# Mutating a nanobody against an HMA domain-containing protein

The target is an HMA domain-containing protein from Mycoplasmatota.

Target sequence, possibly one domain of the protein: MDMEKHMSIKGITCAGCLNRIDQGLKALGVFKFDYDFVNHDALIFYDDEDTSIDEIIKTINDMGYEANSI

Starting nanobody, numbered sequentially along the chain: QVQLQESGGGLVQAGGSLRLSCAASGSTSNIFRMGWYRQAPGKLRELVAAITIYGRIRYADSVKGRFTISRDNAKNTVYLQMNSLKAEDTAVYYCNAKMILGDRLVDYWGQGTQVTVSS

Folding the sequences together gives this model.
């Protein structure tokens, strides 16, 4: 099932950081990742047959950022 | 618009092997994931195996260790190597492609190929 999740992600300070997160999420099976630098939040689009919100949050946190569901 | 062509189905004895192929043609640039689903009579269609363009692979628990999915990116073709086949693997196998359309994935399906495992 197609999932759209809204979350906050803190600690992103540059385009290189964002690209690293994007690549890590695509490796999990996320097909779209939209980050808002003004509000420090993101929309993440994935299929729940490929990955889960918990796996996504863990992956972002393991990279040294702070992700929380909104 | 994507067309999916399956091949490789048939009748095989238990313990035997089959290799399914699915070739995608048409507007293939937005394919995110390809895979195989199966449906036995009176049962729901279930995921067998899938592979994304980024290399993430999923298998149903019932086929892990026996089935292998692979993809030829240059030809937009996925394969399912099915080893150690059991009667419970008897089903119609459908190729599936998930295409990115904006914020959604859209499913395309093949016609299906019958796999029958006999004792």
């Amino acid at each position: 099932m197609d999932m759209e999740k809204h979350m906050s992600i803190k600690g992103i300070t540059c385009a290189g950081c964002l690209n690293r997160i994007d690549q890590g999420l695509k490796a999990l099976g996320v097909f779209k990742f939209d980050y808002d630098f003004v509000n420090h939040d993101a929309l993440i689009f994935y299929d729940d047959e490929d990955t889960s919100i918990d796996e996504i949050i863990k992956t972002i946190n393991d990279m040294g950022y702070e992700a929380n569901s909104i | 618009q994507v067309q999916l062509q399956e091949s490789g189905g048939g009748l095989v004895q238990a313990g035997g092997s089959l290799r399914l192929s699915c070739a995608a043609s048409g507007s293939t640039s937005n394919i995110f994931r390809m895979g195989w689903y199966r449906q036995a009579p009176g049962k729901l269609r279930e995921l067998v195996a899938a592979i994304t363009i980024y290399g993430r692979i999923r298998y149903a628990d019932s086929v892990k260790g026996r089935f292998t999915i692979s993809r030829d990116n240059a030809k937009n073709t996925v394969y399912l190597q099915m080893n150690s086949l059991k009667a419970e693997d008897t089903a119609v196998y459908y190729c599936n492609a998930k295409m990115i359309l904006g914020d959604r994935l859209v499913d395309y399906w093949g016609q299906g190929t019958q796999v029958t495992v006999s004792s």

All structures and binding outcomes here are computed predictions, and none has been tested by experiment.

## R33H

What happens when histidine replaces R33 in the nanobody's CDR1? Predicted binding is far weaker than for the starting design, which serves as the reference until a mutant improves on it. R33 forms salt bridges with an acidic cluster on the target: D47, E49 and D50. The mutant cannot be placed reliably, but histidine, shorter and mostly neutral, probably cannot serve that cluster.

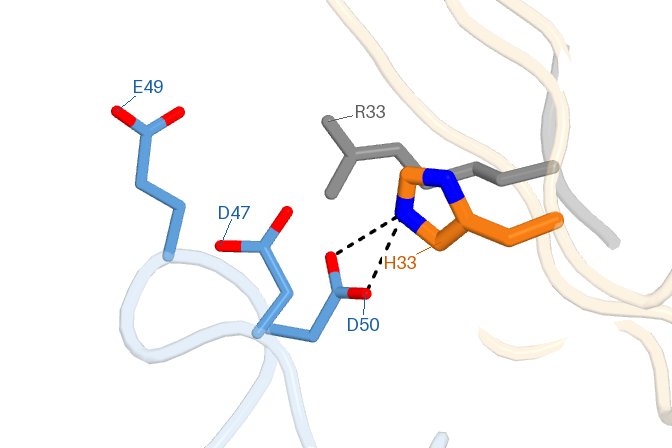
R33H beside target D47, E49 and D50, with the old side chain gray, the new one orange and target residues blue. Each close-up shows one of several predicted models, with close polar atoms joined by dashes; the description keeps to bonds found in a majority of the models.

## T52V

How does T52V, which trades a hydroxyl for a methyl in CDR2, fare? It weakens predicted binding and is set aside. T52 only grazes target D50, and the mutant's position on the target is uncertain, so the contacts explain little. A polar group may suit this acidic neighborhood better.

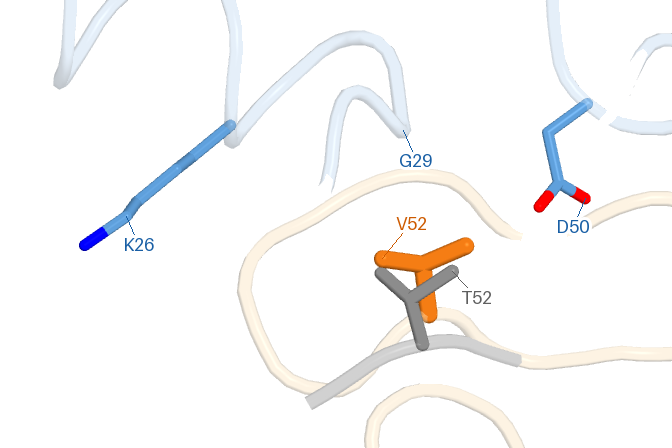
T52V with target K26, G29 and D50.

## Y54M + G102K

What follows from pairing Y54M in CDR2 with G102K in CDR3? Predicted binding is weaker, so the reference stands. Y54 rests against target K26, while G102 brushes target K32. No dependable structure emerges for the mutant. Losing the ring or bringing a lysine near K32 could each be responsible.

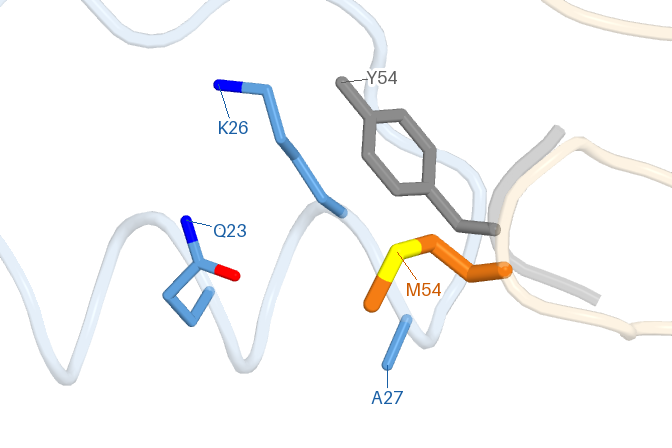
Y54M with target Q23, K26 and A27.

## Y54F + L105R

What do Y54F in CDR2 and L105R in CDR3 do together? Predicted binding is about the same, and neither is kept. The nanobody shifts, and its ring at position 54 moves from target K26 to A27 and L28. L105 lies against target F31 and D47, with a backbone hydrogen bond to D2; R105 stays against F31 and forms a salt bridge with D2.

Nanobody F32 trades target V30 and F31 for A27 and D50, and R56 meets target T51, but R33 loses its salt bridge to target D47. The gains and losses appear to cancel.

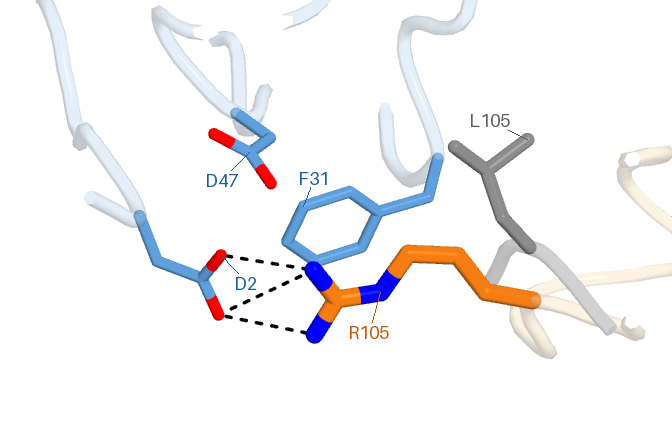
L105R with target D2, F31 and D47, the old nanobody laid onto the new pose.

## Y54R + I100R + G102E

How does the nanobody take new charges from Y54R in CDR2 and I100R + G102E in CDR3? Predicted binding becomes much weaker, and the mutant is dropped without a trustworthy model of its contacts. Arginine at 54 could repel target K26, and arginine at 100 removes a hydrophobic partner for target F31. Glutamate at 102 might suit nearby target K32, but the effects cannot be separated.

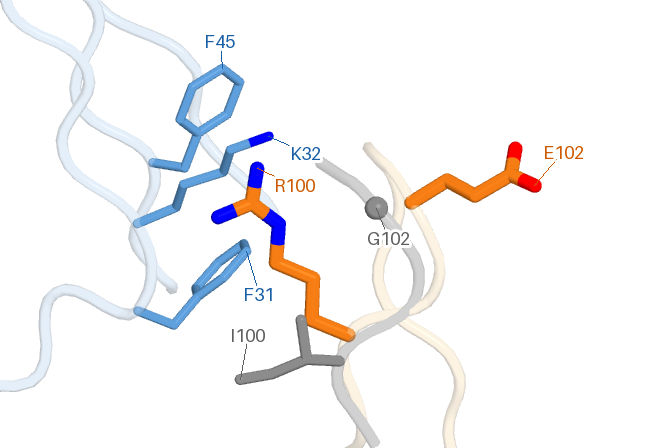
I100R + G102E with target F31, K32 and F45, the mutant laid onto the reference's pose.

## R56N + L105Y

What comes of R56N in CDR2 with L105Y in CDR3? This pair is predicted to bind far more weakly and is discarded. R56 hydrogen-bonds to the backbone of target L28 and D50 and forms a salt bridge with E55, a network that short, neutral asparagine is unlikely to span. Tyrosine may also crowd the place L105 fills against target F31 and D47, though the mutant's arrangement is unresolved.

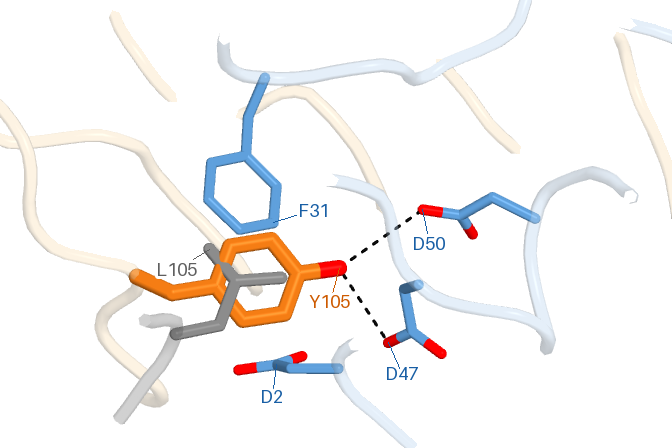
L105Y with target D2, F31, D47 and D50.

## R33N

How does asparagine compare with arginine at CDR1 position 33? R33N leaves predicted binding much weaker, so arginine stays. Asparagine can make hydrogen bonds, but it cannot replace the salt bridges to target D47, E49 and D50. Its contacts are uncertain, yet as with histidine, lost charge and reach are the likely cause.

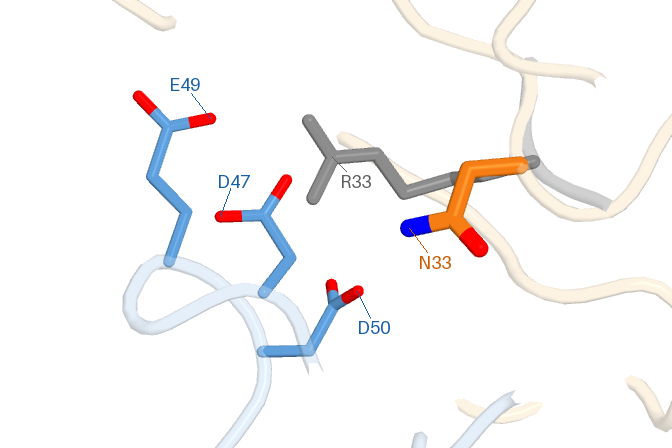
R33N with target D47, E49 and D50, the mutant laid onto the reference's pose.

## I100A

What is the effect of I100A in CDR3? Binding is predicted to be weaker, and isoleucine is retained. I100 sits against the ring of target F31. The mutant has no clear placement, but alanine's lone methyl would presumably cover less of that hydrophobic surface.

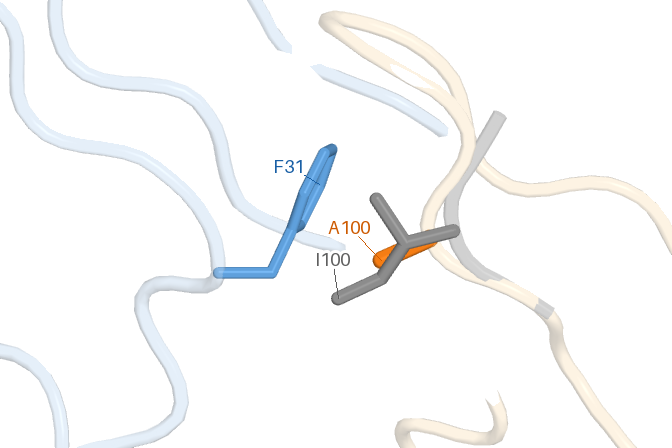
I100A with target F31.

## R58T

What if threonine replaces R58 in CDR2? Predicted binding is stronger, and R58T becomes the reference. R58 lies along target E49 and hydrogen-bonds to its backbone, whereas T58 hydrogen-bonds to target D50. Nanobody framework residue L47 now reaches target E49, and R104 in CDR3 gains a salt bridge with target D2. R58 makes no salt bridge despite its acidic neighbors, so a compact polar residue may give up little while allowing a closer fit.

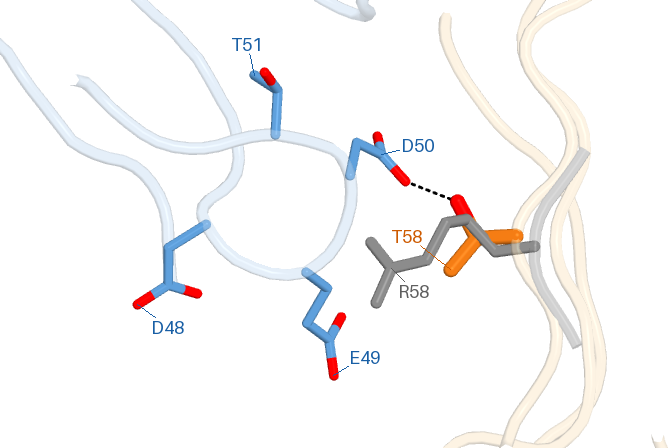
R58T with target D48, E49, D50 and T51.

## D103T + R104K

How do the adjacent CDR3 mutations D103T + R104K perform? They give weaker predicted binding and are not kept. T103 touches target K32 and F45, and it removes a negative charge near target D34, but it lacks D103's salt bridge to K32. K104 only skims target D2 and F31, losing the salt bridge to D2. Nanobody R33 also loses its bridge to target D47, and T58 its hydrogen bond to target D50. These polar losses plausibly add up.

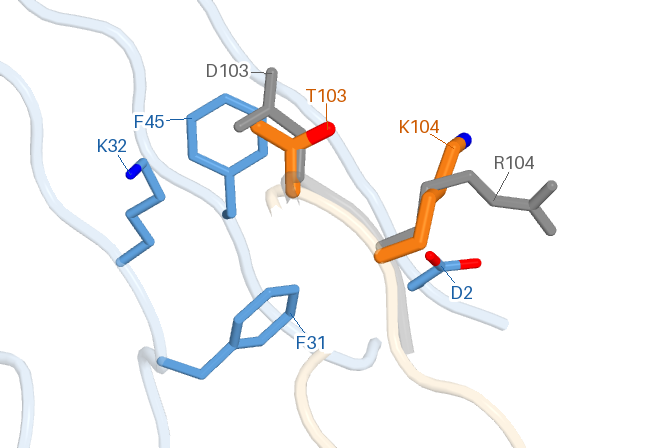
D103T + R104K with target D2, F31, K32 and F45.

## Y54D + T58R + M99S

Where do Y54D + T58R in CDR2 and M99S in CDR3 lead? Predicted binding is far weaker, and the reference holds. The nanobody shifts: D54 meets target A27 in place of K26, and R58 exchanges threonine's bond to target D50 for one to the E49 backbone. Position 99 has no lasting contact before or after.

Nanobody I53 gains target A27, and F32 leaves target F31 while gaining L28 and D50. Probably more costly, R33 loses its salt bridges to target D47 and E49. No single mutation can be blamed.

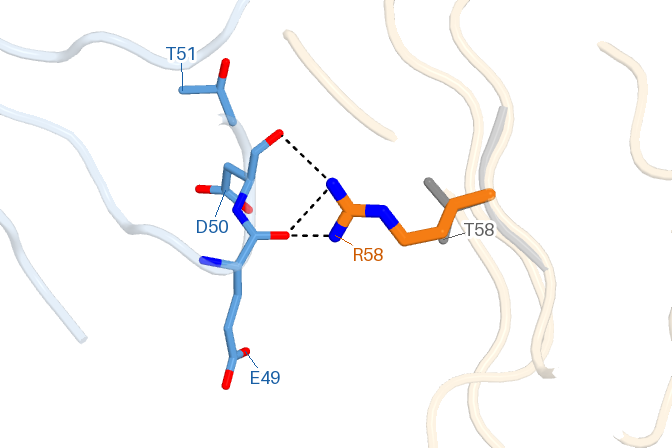
T58R with target E49, D50 and T51, the old nanobody laid onto the new pose.

## R104K

What does R104K in CDR3 do alone? It makes predicted binding weaker, leaving the reference unchanged. The arginine forms a salt bridge with target D2, while lysine has only glancing contact with D2 and F31. The charge is the same, so arginine's longer reach and broader head group may matter here.

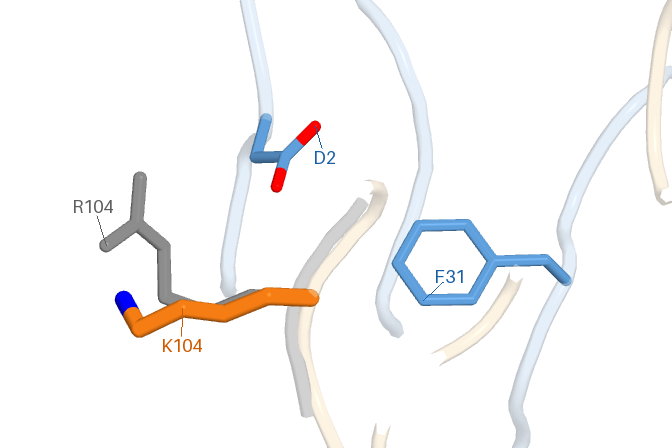
R104K with target D2 and F31.

## F32H + M99Q + R104K

What happens when F32H in CDR1 joins M99Q + R104K in CDR3? Predicted binding is stronger, and all three pass into the new reference. F32 lies across target G29, V30 and F31; H32 keeps the F31 contact and adds a hydrogen bond to the G29 backbone. Q99, like methionine, has no consistent target partner. K104 again loses the salt bridge to target D2, and nanobody L105 slips off target D47.

Since R104K alone is unfavorable, the gain probably involves the other mutations. Histidine's hydrogen bond is an appealing explanation, but an indirect effect of M99Q cannot be excluded.

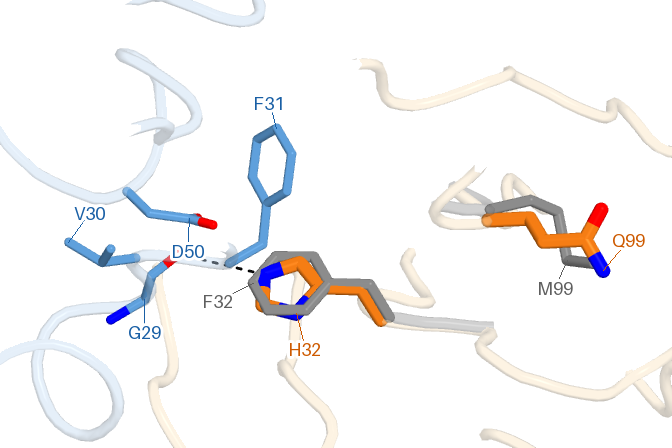
F32H + M99Q with target G29, V30, F31 and D50.

## S29D

How does a negative charge from S29D in CDR1 play out? Predicted binding is essentially unchanged, and serine stays. Neither side chain engages the target steadily, which may be why this nanobody position tolerates the swap.

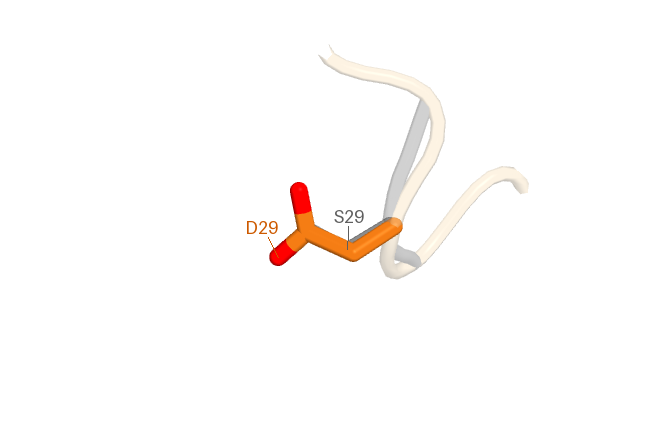
S29D, with no target residue close enough to be drawn.

## K104R + D107P

What results from K104R + D107P in CDR3? The pair strengthens predicted binding and is carried forward as the reference. The direct contacts do not explain why: R104, like the lysine, only brushes target D2 and F31, and position 107 holds no steady contact as either residue.

Elsewhere, nanobody K98 gains a salt bridge with target E49, and R33 and L105 settle against target D47. Proline might restrain the loop, or removing an aspartate might ease the approach to an acidic surface. The restored arginine could contribute too.

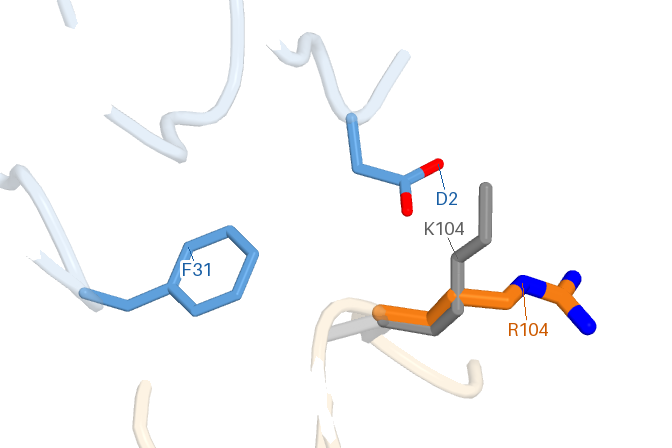
K104R with target D2 and F31.

## R33Y + T52S + I100D

How does a mutant with R33Y in CDR1, T52S in CDR2 and I100D in CDR3 fare? Its predicted binding is much weaker, and it is set aside with its orientation undetermined. Tyrosine cannot supply R33's salt bridges to target D47, E49 and D50, and aspartate would put a charge where I100 covers target F31. Both are likely liabilities. T52 scarcely meets target G29 and D50, so serine's share is unclear.

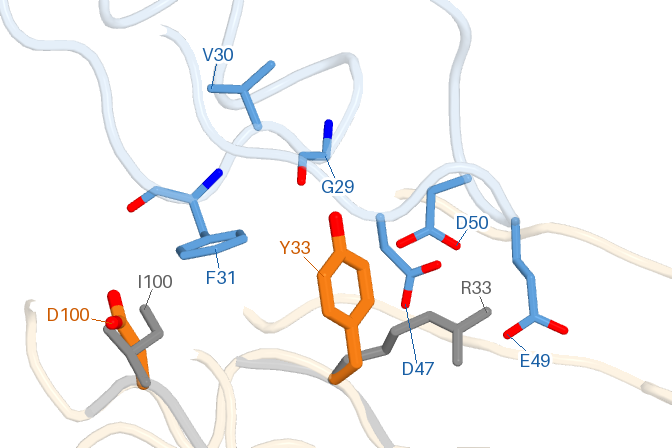
R33Y + I100D with target G29, V30, F31, D47, E49 and D50, the mutant laid onto the reference's pose.

## G102Q

What changes when G102Q adds a side chain in CDR3? Predicted binding stays about level, so glycine remains. Either residue makes only slight contact with target K32. Neighboring nanobody D103 gains some packing against K32, apparently too little to matter.

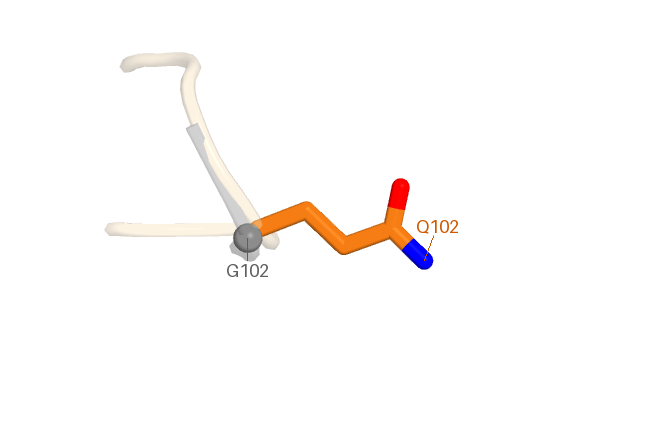
G102Q, with no target residue near enough to be drawn.

## H32S

How does serine compare with histidine at CDR1 position 32? With H32S, predicted binding is far weaker, and histidine is kept. H32 bonds to the backbone of target G29 and leans on F31, while S32 maintains neither contact. Nanobody R33 also loses packing against target D47, and R56 against target G29 and D50. The ring seems to help seat the surrounding interface.

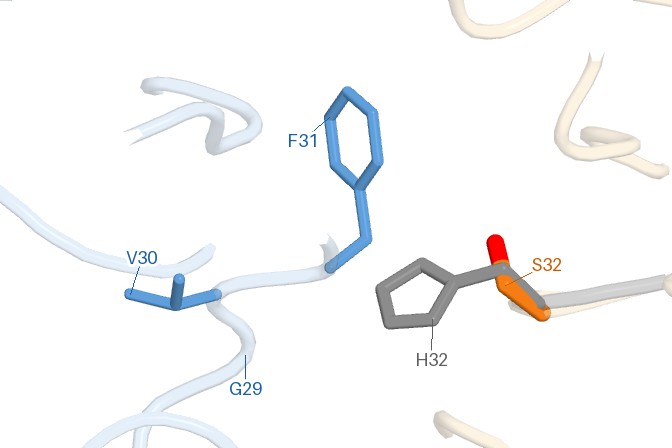
H32S with target G29, V30 and F31.

## R33V + K98N

What is the outcome of R33V in CDR1 with K98N in CDR3? Much weaker binding is predicted, and the reference stands. R33 and K98 both form salt bridges with target D47 and E49, and R33 also reaches D50. The mutant yields no reliable complex, but its neutral side chains would presumably leave the acidic cluster short of positive partners.

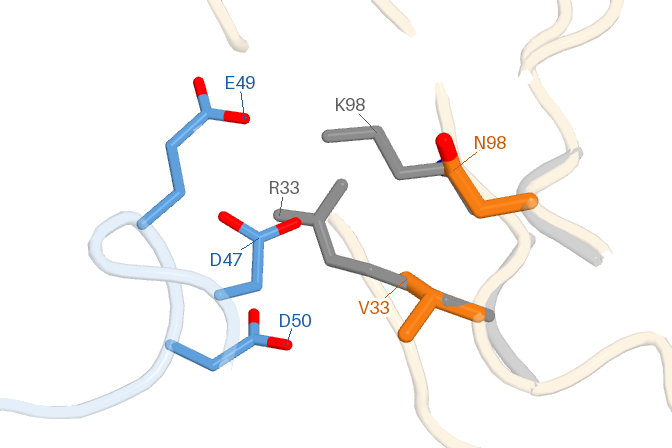
R33V + K98N with target D47, E49 and D50, the mutant laid onto the reference's pose.

## F32H + R58T + M99Q + D107P

The best design overall carries these four mutations, with position 104 back at its original arginine. Its predicted binding is far stronger than the starting nanobody's, and its interface is modeled with confidence.

Final sequence: QVQLQESGGGLVQAGGSLRLSCAASGSTSNIHRMGWYRQAPGKLRELVAAITIYGRITYADSVKGRFTISRDNAKNTVYLQMNSLKAEDTAVYYCNAKQILGDRLVPYWGQGTQVTVSS

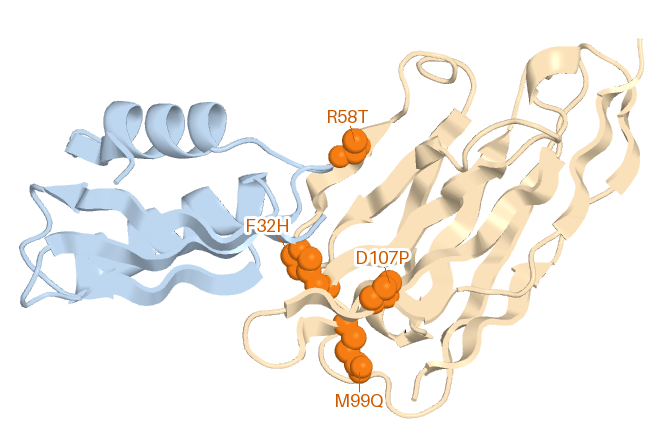
The whole final complex, with the target pale blue, the nanobody pale orange and side chains that differ from the start as orange spheres.

## What this target wants from a binder

The predictions favor long, positive side chains facing target D47, E49 and D50. Nanobody R33 is central, supported by K98, and every mutant that replaces it has far weaker predicted binding. Charge needs the right placement, however: at position 58, threonine bonded to target D50 is preferred to arginine. Framework Y37 and L47 complete the contact with target E49.

Around target G29 and F31, the models favor a ring at nanobody position 32, with histidine also offering a hydrogen bond, and hydrophobic bulk at 100. Leucine fits at 105, though arginine is tolerated alongside Y54F.

Evidence from combined mutations points to keeping an aromatic residue at nanobody position 54, R56 for the target backbone and E55, and D103 for target K32. Single mutations favor threonine over valine at 52 and arginine over lysine at 104. Q99 and P107 accompany predicted gains, but their own contributions are unknown.

The predictions argue against removing the salt bridges to the acidic cluster or shrinking the side chains at nanobody positions 32 and 100. Less directly, they also discourage placing a charge at 54 or 100.